Interviewer: The target is ribosome modulation factor from Alcanivorax borkumensis: MKRQKRNKDDRAYNRGYNAGLDGKSREDCPFGTLQARTNWMGGWREGRTDFAHGMLGVASIQNLKNIG

The starting design is a 93-residue minibinder: SEVERRARRLIELLRSKGFSEKEIEEKIKIFSQFDEENASILLRYLLEVLKNQSKKVAEKILEKARELAKKGPTPSREELKAFFAFTASVIAQ

A model of the two together, with the target as the first chain:
Amino acid sequence: MKRQKRNKDDRAYNRGYNAGLDGKSREDCPFGTLQARTNWMGGWREGRTDFAHGMLGVASIQNLKNIG
Amino acid sequence: SEVERRARRLIELLRSKGFSEKEIEEKIKIFSQFDEENASILLRYLLEVLKNQSKKVAEKILEKARELAKKGPTPSREELKAFFAFTASVIAQ
């Protein structure tokens, strides 16, 4: 919160990113304004993507379950 | 707590791979060095990716996690992605 001087968009994105990495539901978004929610969702999607790309066994990545 | 629950599951997983209780205690301590959010994230990731891996592979990945923890309690996005990439490369071998 205080770590971002620029605006709420960066904070909302980072909060969403961590939530996506951790497999939290999209419904867990804590923000009310349209802009903050949109940024959170963008971060969430990227976190889900980064986590899925990190999931790799001997099978291809398309065999990995989505987390969340 | 989620961190405690996931840590307990990781203990059981490592035991099934033949880690001694002393080794398991040492490995689990790594995650106490991260803040709660990142500990939760990493434990979730490791429970999935180590599930079907040998003890040798798990040791390599956990040692990388120890190196990550030494940099501080809150890894950057880039550090997390690098850790995920390293883990995937080891498993793909």
């Amino acid at each position: 919160m205080k770590r971002q001087k620029r605006n709420k968009d960066d904070r909302a994105y980072n909060r969403g990113y961590n939530a996506g990495l951790d497999g939290k539901s999209r419904e867990d978004c804590p923000f009310g304004t349209l802009q903050a929610r949109t940024n959170w969702m963008g971060g969430w999607r990227e976190g889900r993507t980064d986590f899925a790309h990190g999931m790799l066994g001997v099978a291809s990545i398309q065999n990995l379950k989505n987390i969340g | 707590s989620e961190v405690e629950r996931r840590a307990r599951r990781l203990i059981e997983l490592l035991r099934s791979k033949g880690f001694s209780e002393k080794e398991i205690e040492e490995k689990i301590k790594i995650f106490s060095q991260f803040d709660e959010e990142n500990a939760s994230i990493l434990l979730r990731y490791l429970l999935e990716v180590l599930k079907n891996q040998s003890k040798k592979v798990a040791e390599k990945i956990l040692e990388k996690a120890r190196e990550l923890a030494k940099k501080g309690p809150t890894p950057s996005r880039e550090e997390l992605k690098a850790f995920f990439a390293f883990t995937a490369s080891v498993i793909a071998q």

What is the site like?

Designer: It is mostly helical, with hydrophobic target residues such as L21, F51, M55 and V58 alongside polar N18, D22 and D50. All structures and outcomes here are computed, not measured.

Interviewer: Does the first round, S40H/I91M in binder helices 3 and 5, improve or worsen binding?

Designer: The start has no reliable pose, so its contacts are unknown. The pair worsens predicted binding, and still yields no pose that could explain why.

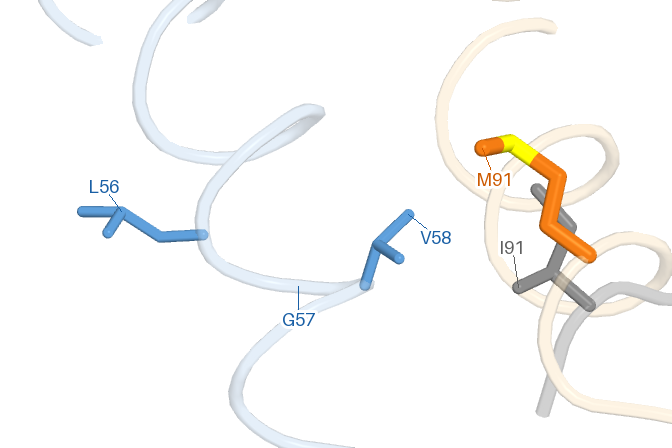
I91M near target L56, G57 and V58, with the old side chain gray, the new orange and target residues blue. Here and below, any dashes link polar atoms that lie close in one sampled model; only those that persist from model to model count as bonds in the text.

Interviewer: Would Y45W, in helix 3, count as affinity maturation?

Designer: The tyrosine's contacts are likewise unknown. Yes, predicted affinity rises greatly, making this the incumbent, our best so far. W45 lies against target F51, G54, M55 and V58, where its broad ring probably anchors the binder.

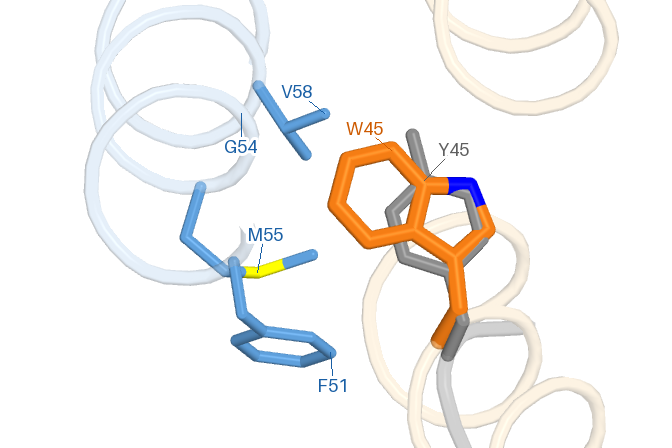
Y45W with target F51, G54, M55 and V58.

Interviewer: If the incumbent acquires E37S/A65V, which way does binding move?

Designer: E37, in helix 3, pairs with target R15 and hydrogen-bonds to N18; A65, in helix 4, has no lasting contact. Predicted binding moves upward, and both swaps stay. S37 keeps the target N18 bond with less bulk, though neither swap can be credited alone.

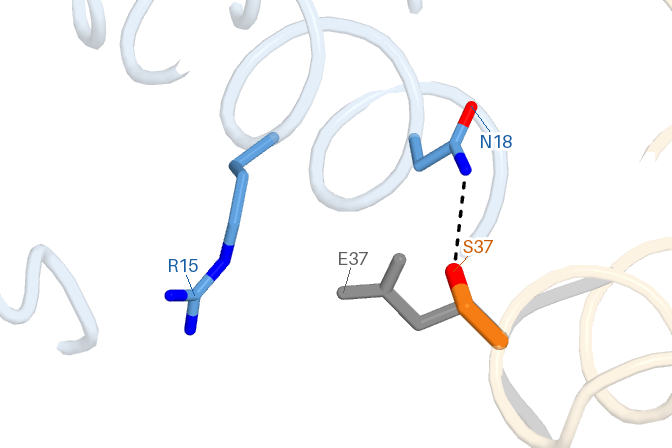
E37S with target R15 and N18.

Interviewer: Rate the reversal W45Y: positive, negative or null?

Designer: W45 covers target F51, G54, M55 and V58. Negative, by prediction. Tyrosine keeps the others but misses V58, suggesting that tryptophan's reach matters.

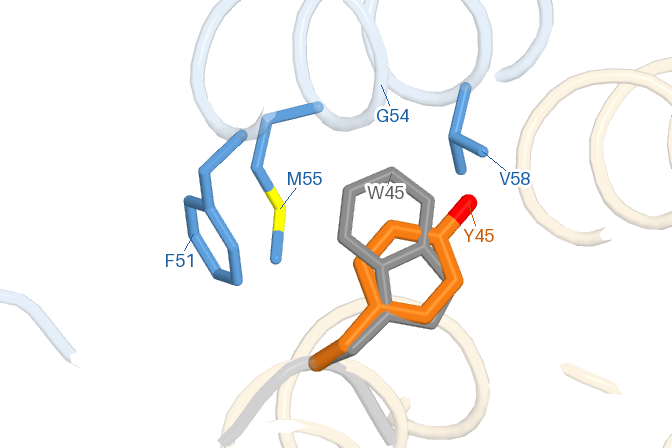
W45Y with target F51, G54, M55 and V58.

Interviewer: Does R9K/A88R improve or worsen binding?

Designer: R9, in helix 1, has no stable contact; A88, in helix 5, rests on target V58. Modelled binding worsens sharply. K9 stays uninvolved, while R88 meets target G57 and V58, and binder S40 and I41 lose hydrogen bonds to target D22. Arginine may be too bulky here.

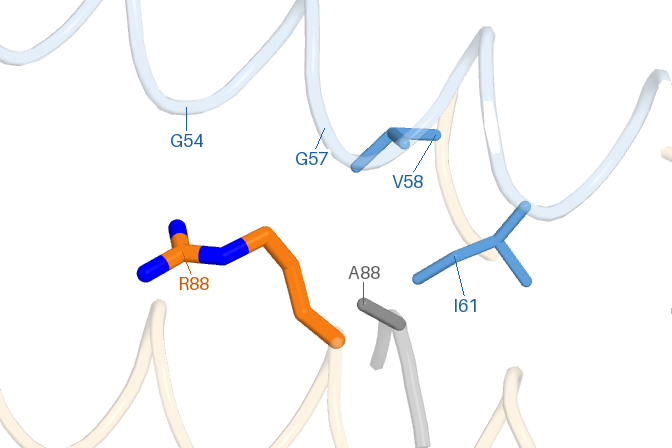
A88R with target G54, G57, V58 and I61.

Interviewer: Would I11V/L80Y mature affinity?

Designer: I11, in helix 1, lacks a steady partner; L80, in helix 5, grazes target L21. Yes, predicted affinity improves, and both join the incumbent. V11 stays off the interface, Y80 settles against target L21, and binder F84 gains target D50 and F51. The larger ring plausibly fills a gap, though I11V may contribute.

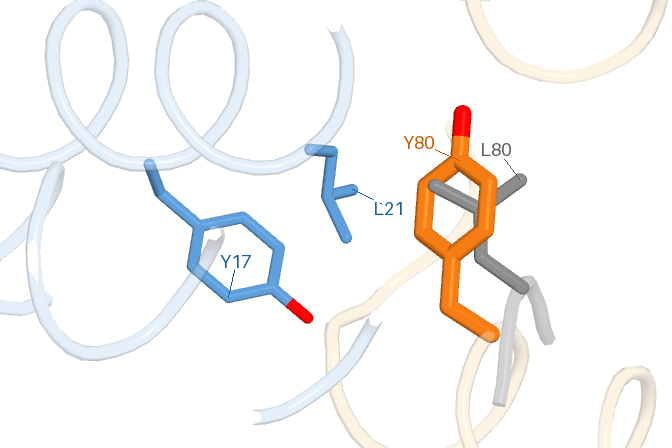
L80Y with target Y17 and L21.

Interviewer: Where would binding go with R44W/W45I?

Designer: R44, in helix 3, bonds to target L21's backbone and leans on D22 and F51; binder W45 covers its hydrophobic patch. Steeply downward, in the prediction. W44 keeps only target F51, and I45 only target F51 and M55. Shrinking the anchor is a likely cause, but is not isolated.

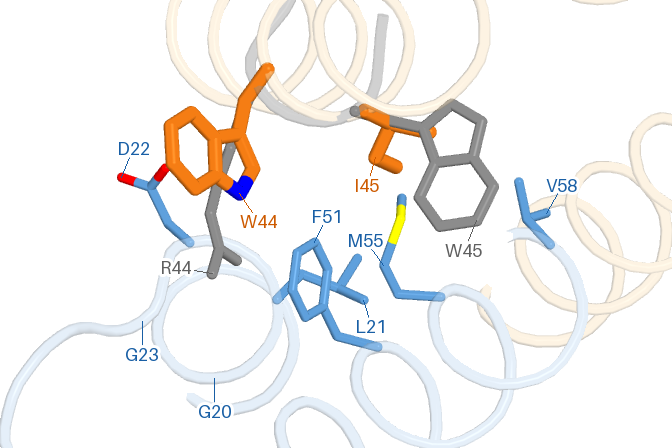
R44W/W45I with target L21, D22, F51, M55 and V58.

Interviewer: How do you rate S37L/V49W?

Designer: S37 bonds to target N18; V49, in helix 3, touches target M55 and V58. Strongly negative for predicted affinity, with no dependable pose left. Crowding or a lost hydrogen bond could be responsible, but there are no contacts to check.

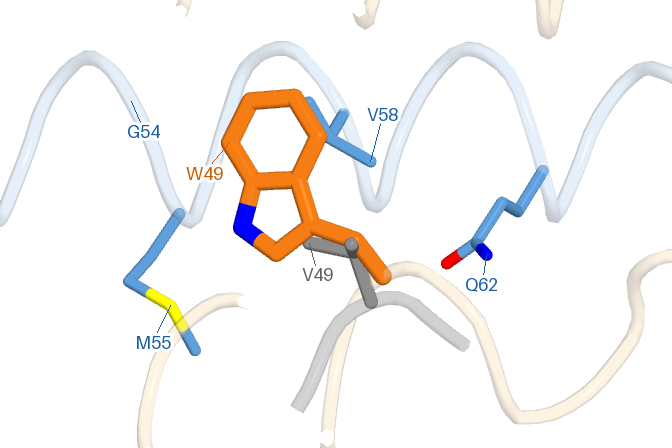
V49W with target G54, M55, V58 and Q62.

Interviewer: Does R44K help or hurt?

Designer: R44 contacts target L21, D22 and F51. Neither; predicted binding looks neutral, so arginine stays. Lysine still lies along target D22 and F51, now bonding to D22's backbone, so it apparently does a similar job.

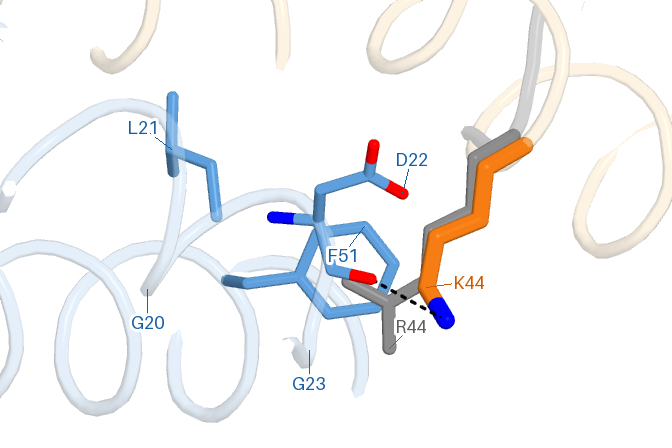
R44K with target L21, D22 and F51.

Interviewer: Is S37Q/I41R an affinity-maturing change?

Designer: S37 bonds to target N18, and I41, in helix 3, nestles among target N18, L21 and D22. No, it badly erodes predicted affinity. Q37 only skims target D22. R41 bonds to target N18 and forms a salt bridge with D22, but the pose shifts and binder R6, N38 and S40 lose polar contacts. The longer side chains may disrupt that network.

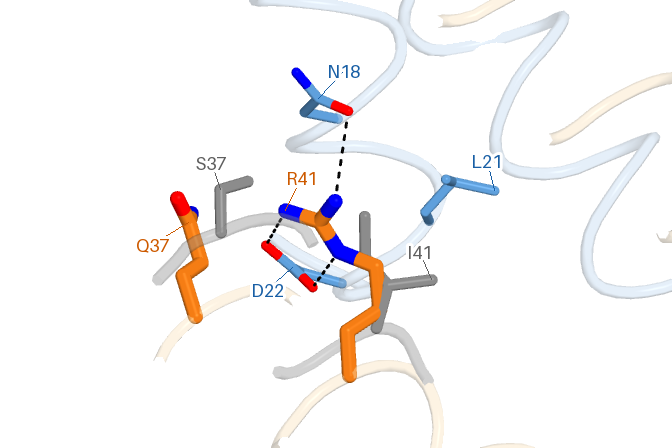
S37Q/I41R with target N18, L21 and D22.

Interviewer: Suppose the incumbent takes N38H/W45Y. Which direction?

Designer: N38, in helix 3, hydrogen-bonds to target N18; W45 reaches across to target V58. Far downward, the prediction says. H38 hardly meets target N18, and Y45 again misses target V58. Both the polar and hydrophobic patches seem to suffer.

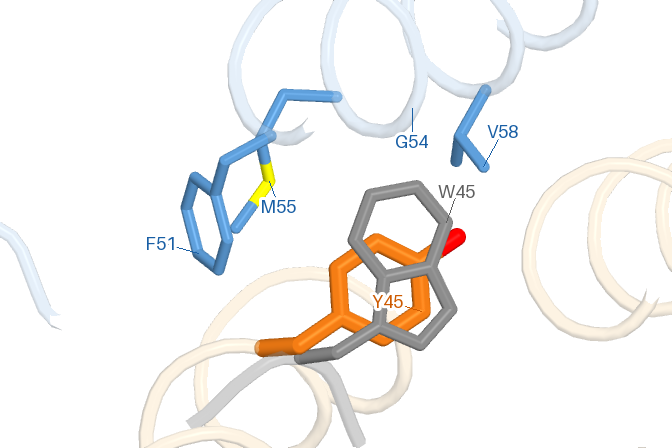
W45Y with target F51, G54, M55 and V58.

Interviewer: Is T87K positive, negative or null?

Designer: T87, in helix 5, just brushes target V58. Strongly negative for modelled binding. K87 finds no steady partner, the pose moves, and binder S37, N38 and S40 lose their hydrogen bonds. The local contacts don't explain so large an effect.

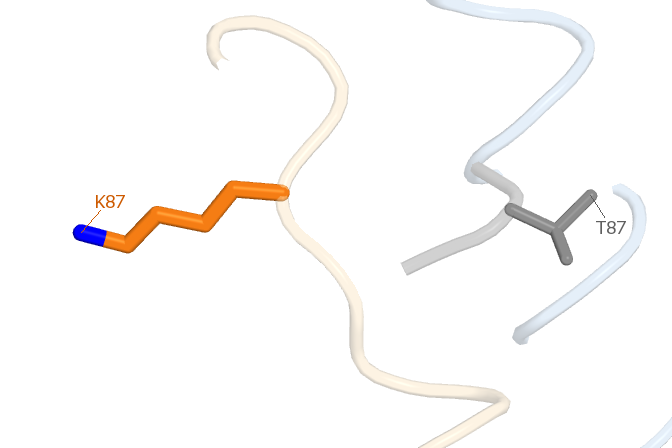
T87K, with the old binder laid onto the new pose and no target residue close enough to draw.

Interviewer: Does R44L improve or worsen binding?

Designer: R44 has its target L21 backbone bond and its packing against D22 and F51. Neither; predicted binding is about level, and the incumbent stands. Leucine keeps only the packing, suggesting that the charge and hydrogen bond are dispensable.

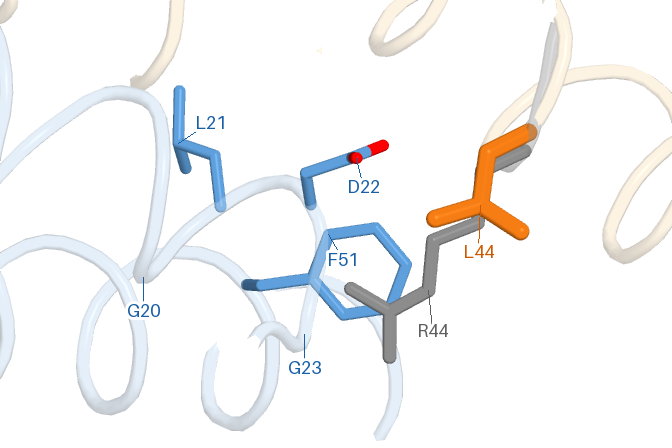
R44L with target L21, D22 and F51.

Interviewer: Would E2H/R44Y mature affinity?

Designer: E2, in helix 1, pairs with target K24 near the like-charged D22; binder R44 meets target L21, D22 and F51. No, predicted affinity erodes. H2 scarcely reaches target K24, Y44 keeps the packing, and binder W45 loses target V58. Either the missing salt bridge or a ring jostling the anchor could account for it.

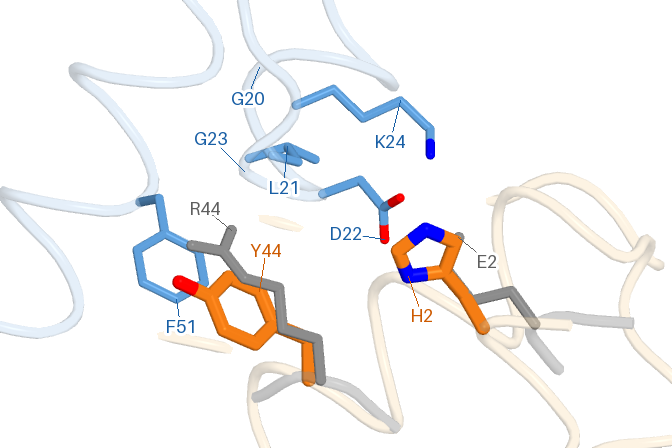
E2H/R44Y with target L21, D22, K24 and F51.

Interviewer: With I41N/R44K, which way would binding move?

Designer: I41 sits against target N18, L21 and D22, and R44 against target L21, D22 and F51. Downward is the prediction. N41 bonds to target N18 and touches L21, K44 keeps the packing, and binder N38 and S40 lose hydrogen bonds. Since R44K alone looks neutral, losing isoleucine's hydrophobic bulk is the likelier cause.

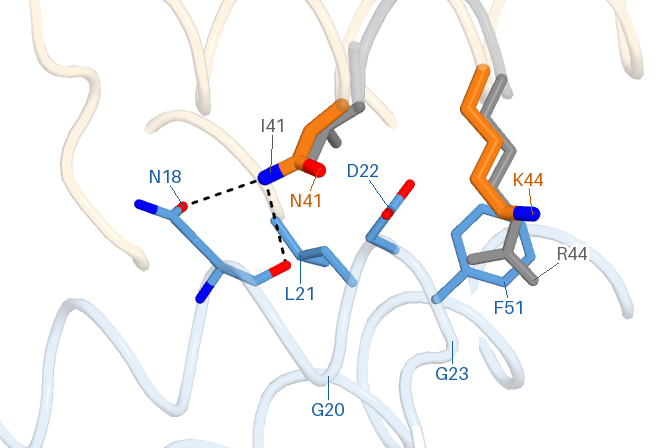
I41N/R44K with target N18, L21, D22 and F51.

Interviewer: What rating does S40Y/R44K get?

Designer: S40 hydrogen-bonds to target D22, which binder R44 also touches. Strongly negative, as computed. Y40 merely presses against target D22, and K44's new salt bridge there doesn't compensate. Given the neutral lysine round, tyrosine probably crowds a spot suited to serine.

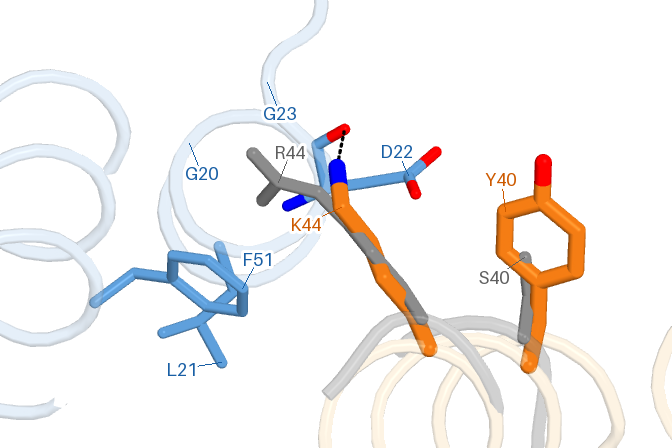
S40Y/R44K with target L21, D22 and F51.

Interviewer: Does A88N improve or worsen binding?

Designer: A88 rests on target V58. Predicted binding worsens slightly. N88 bonds to the backbone of target G54 and V58 and touches G57 and I61, but binder V49 loses target M55 and V58. The new bonds may not quite repay the lost packing.

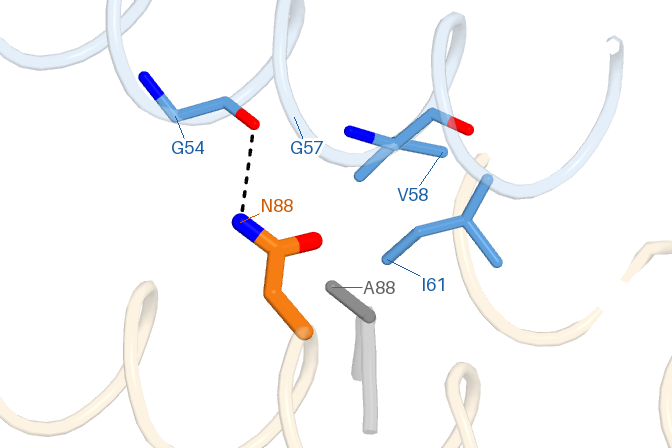
A88N with target G54, G57, V58 and I61.

Interviewer: Which design comes out best overall?

Designer: The one carrying I11V/E37S/Y45W/A65V/L80Y, which has a confident modelled interface and is predicted to bind far better than the start: SEVERRARRLVELLRSKGFSEKEIEEKIKIFSQFDESNASILLRWLLEVLKNQSKKVAEKILEKVRELAKKGPTPSREEYKAFFAFTASVIAQ

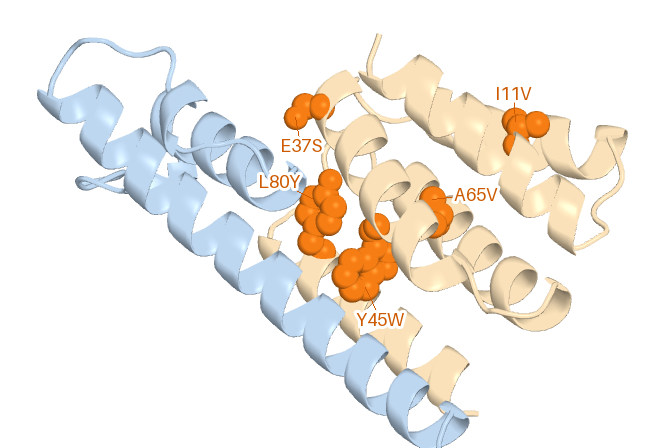
The final complex, with the target pale blue, the binder pale orange and side chains that differ from the start as orange spheres.

Interviewer: What does this target want from a binder?

Designer: The predictions favor an interface carried by binder helices 3 and 5. The clearest preference is tryptophan at 45, spanning target F51, G54, M55 and V58. Around it, they favor compact hydrophobic residues at binder 41 and 49, alanine at 88, and aromatic Y80 and F84 against target L21, although Y80 arrives with another swap and F84 is never varied.

At the polar edge, they favor short hydrogen-bonding side chains: binder S37 and N38 for target N18, and binder S40 for target D22. Binder position 44 accepts arginine, lysine or leucine, all lying against target D22 and F51.

They disfavor smaller residues at binder 45 and lysine at 87. Judging from paired swaps, they also disfavor aromatics at 44, polar residues at 41, and bulk at 37, 40, 49 or 88. A new salt bridge or hydrogen bond is not expected to help when it costs the contacts around it.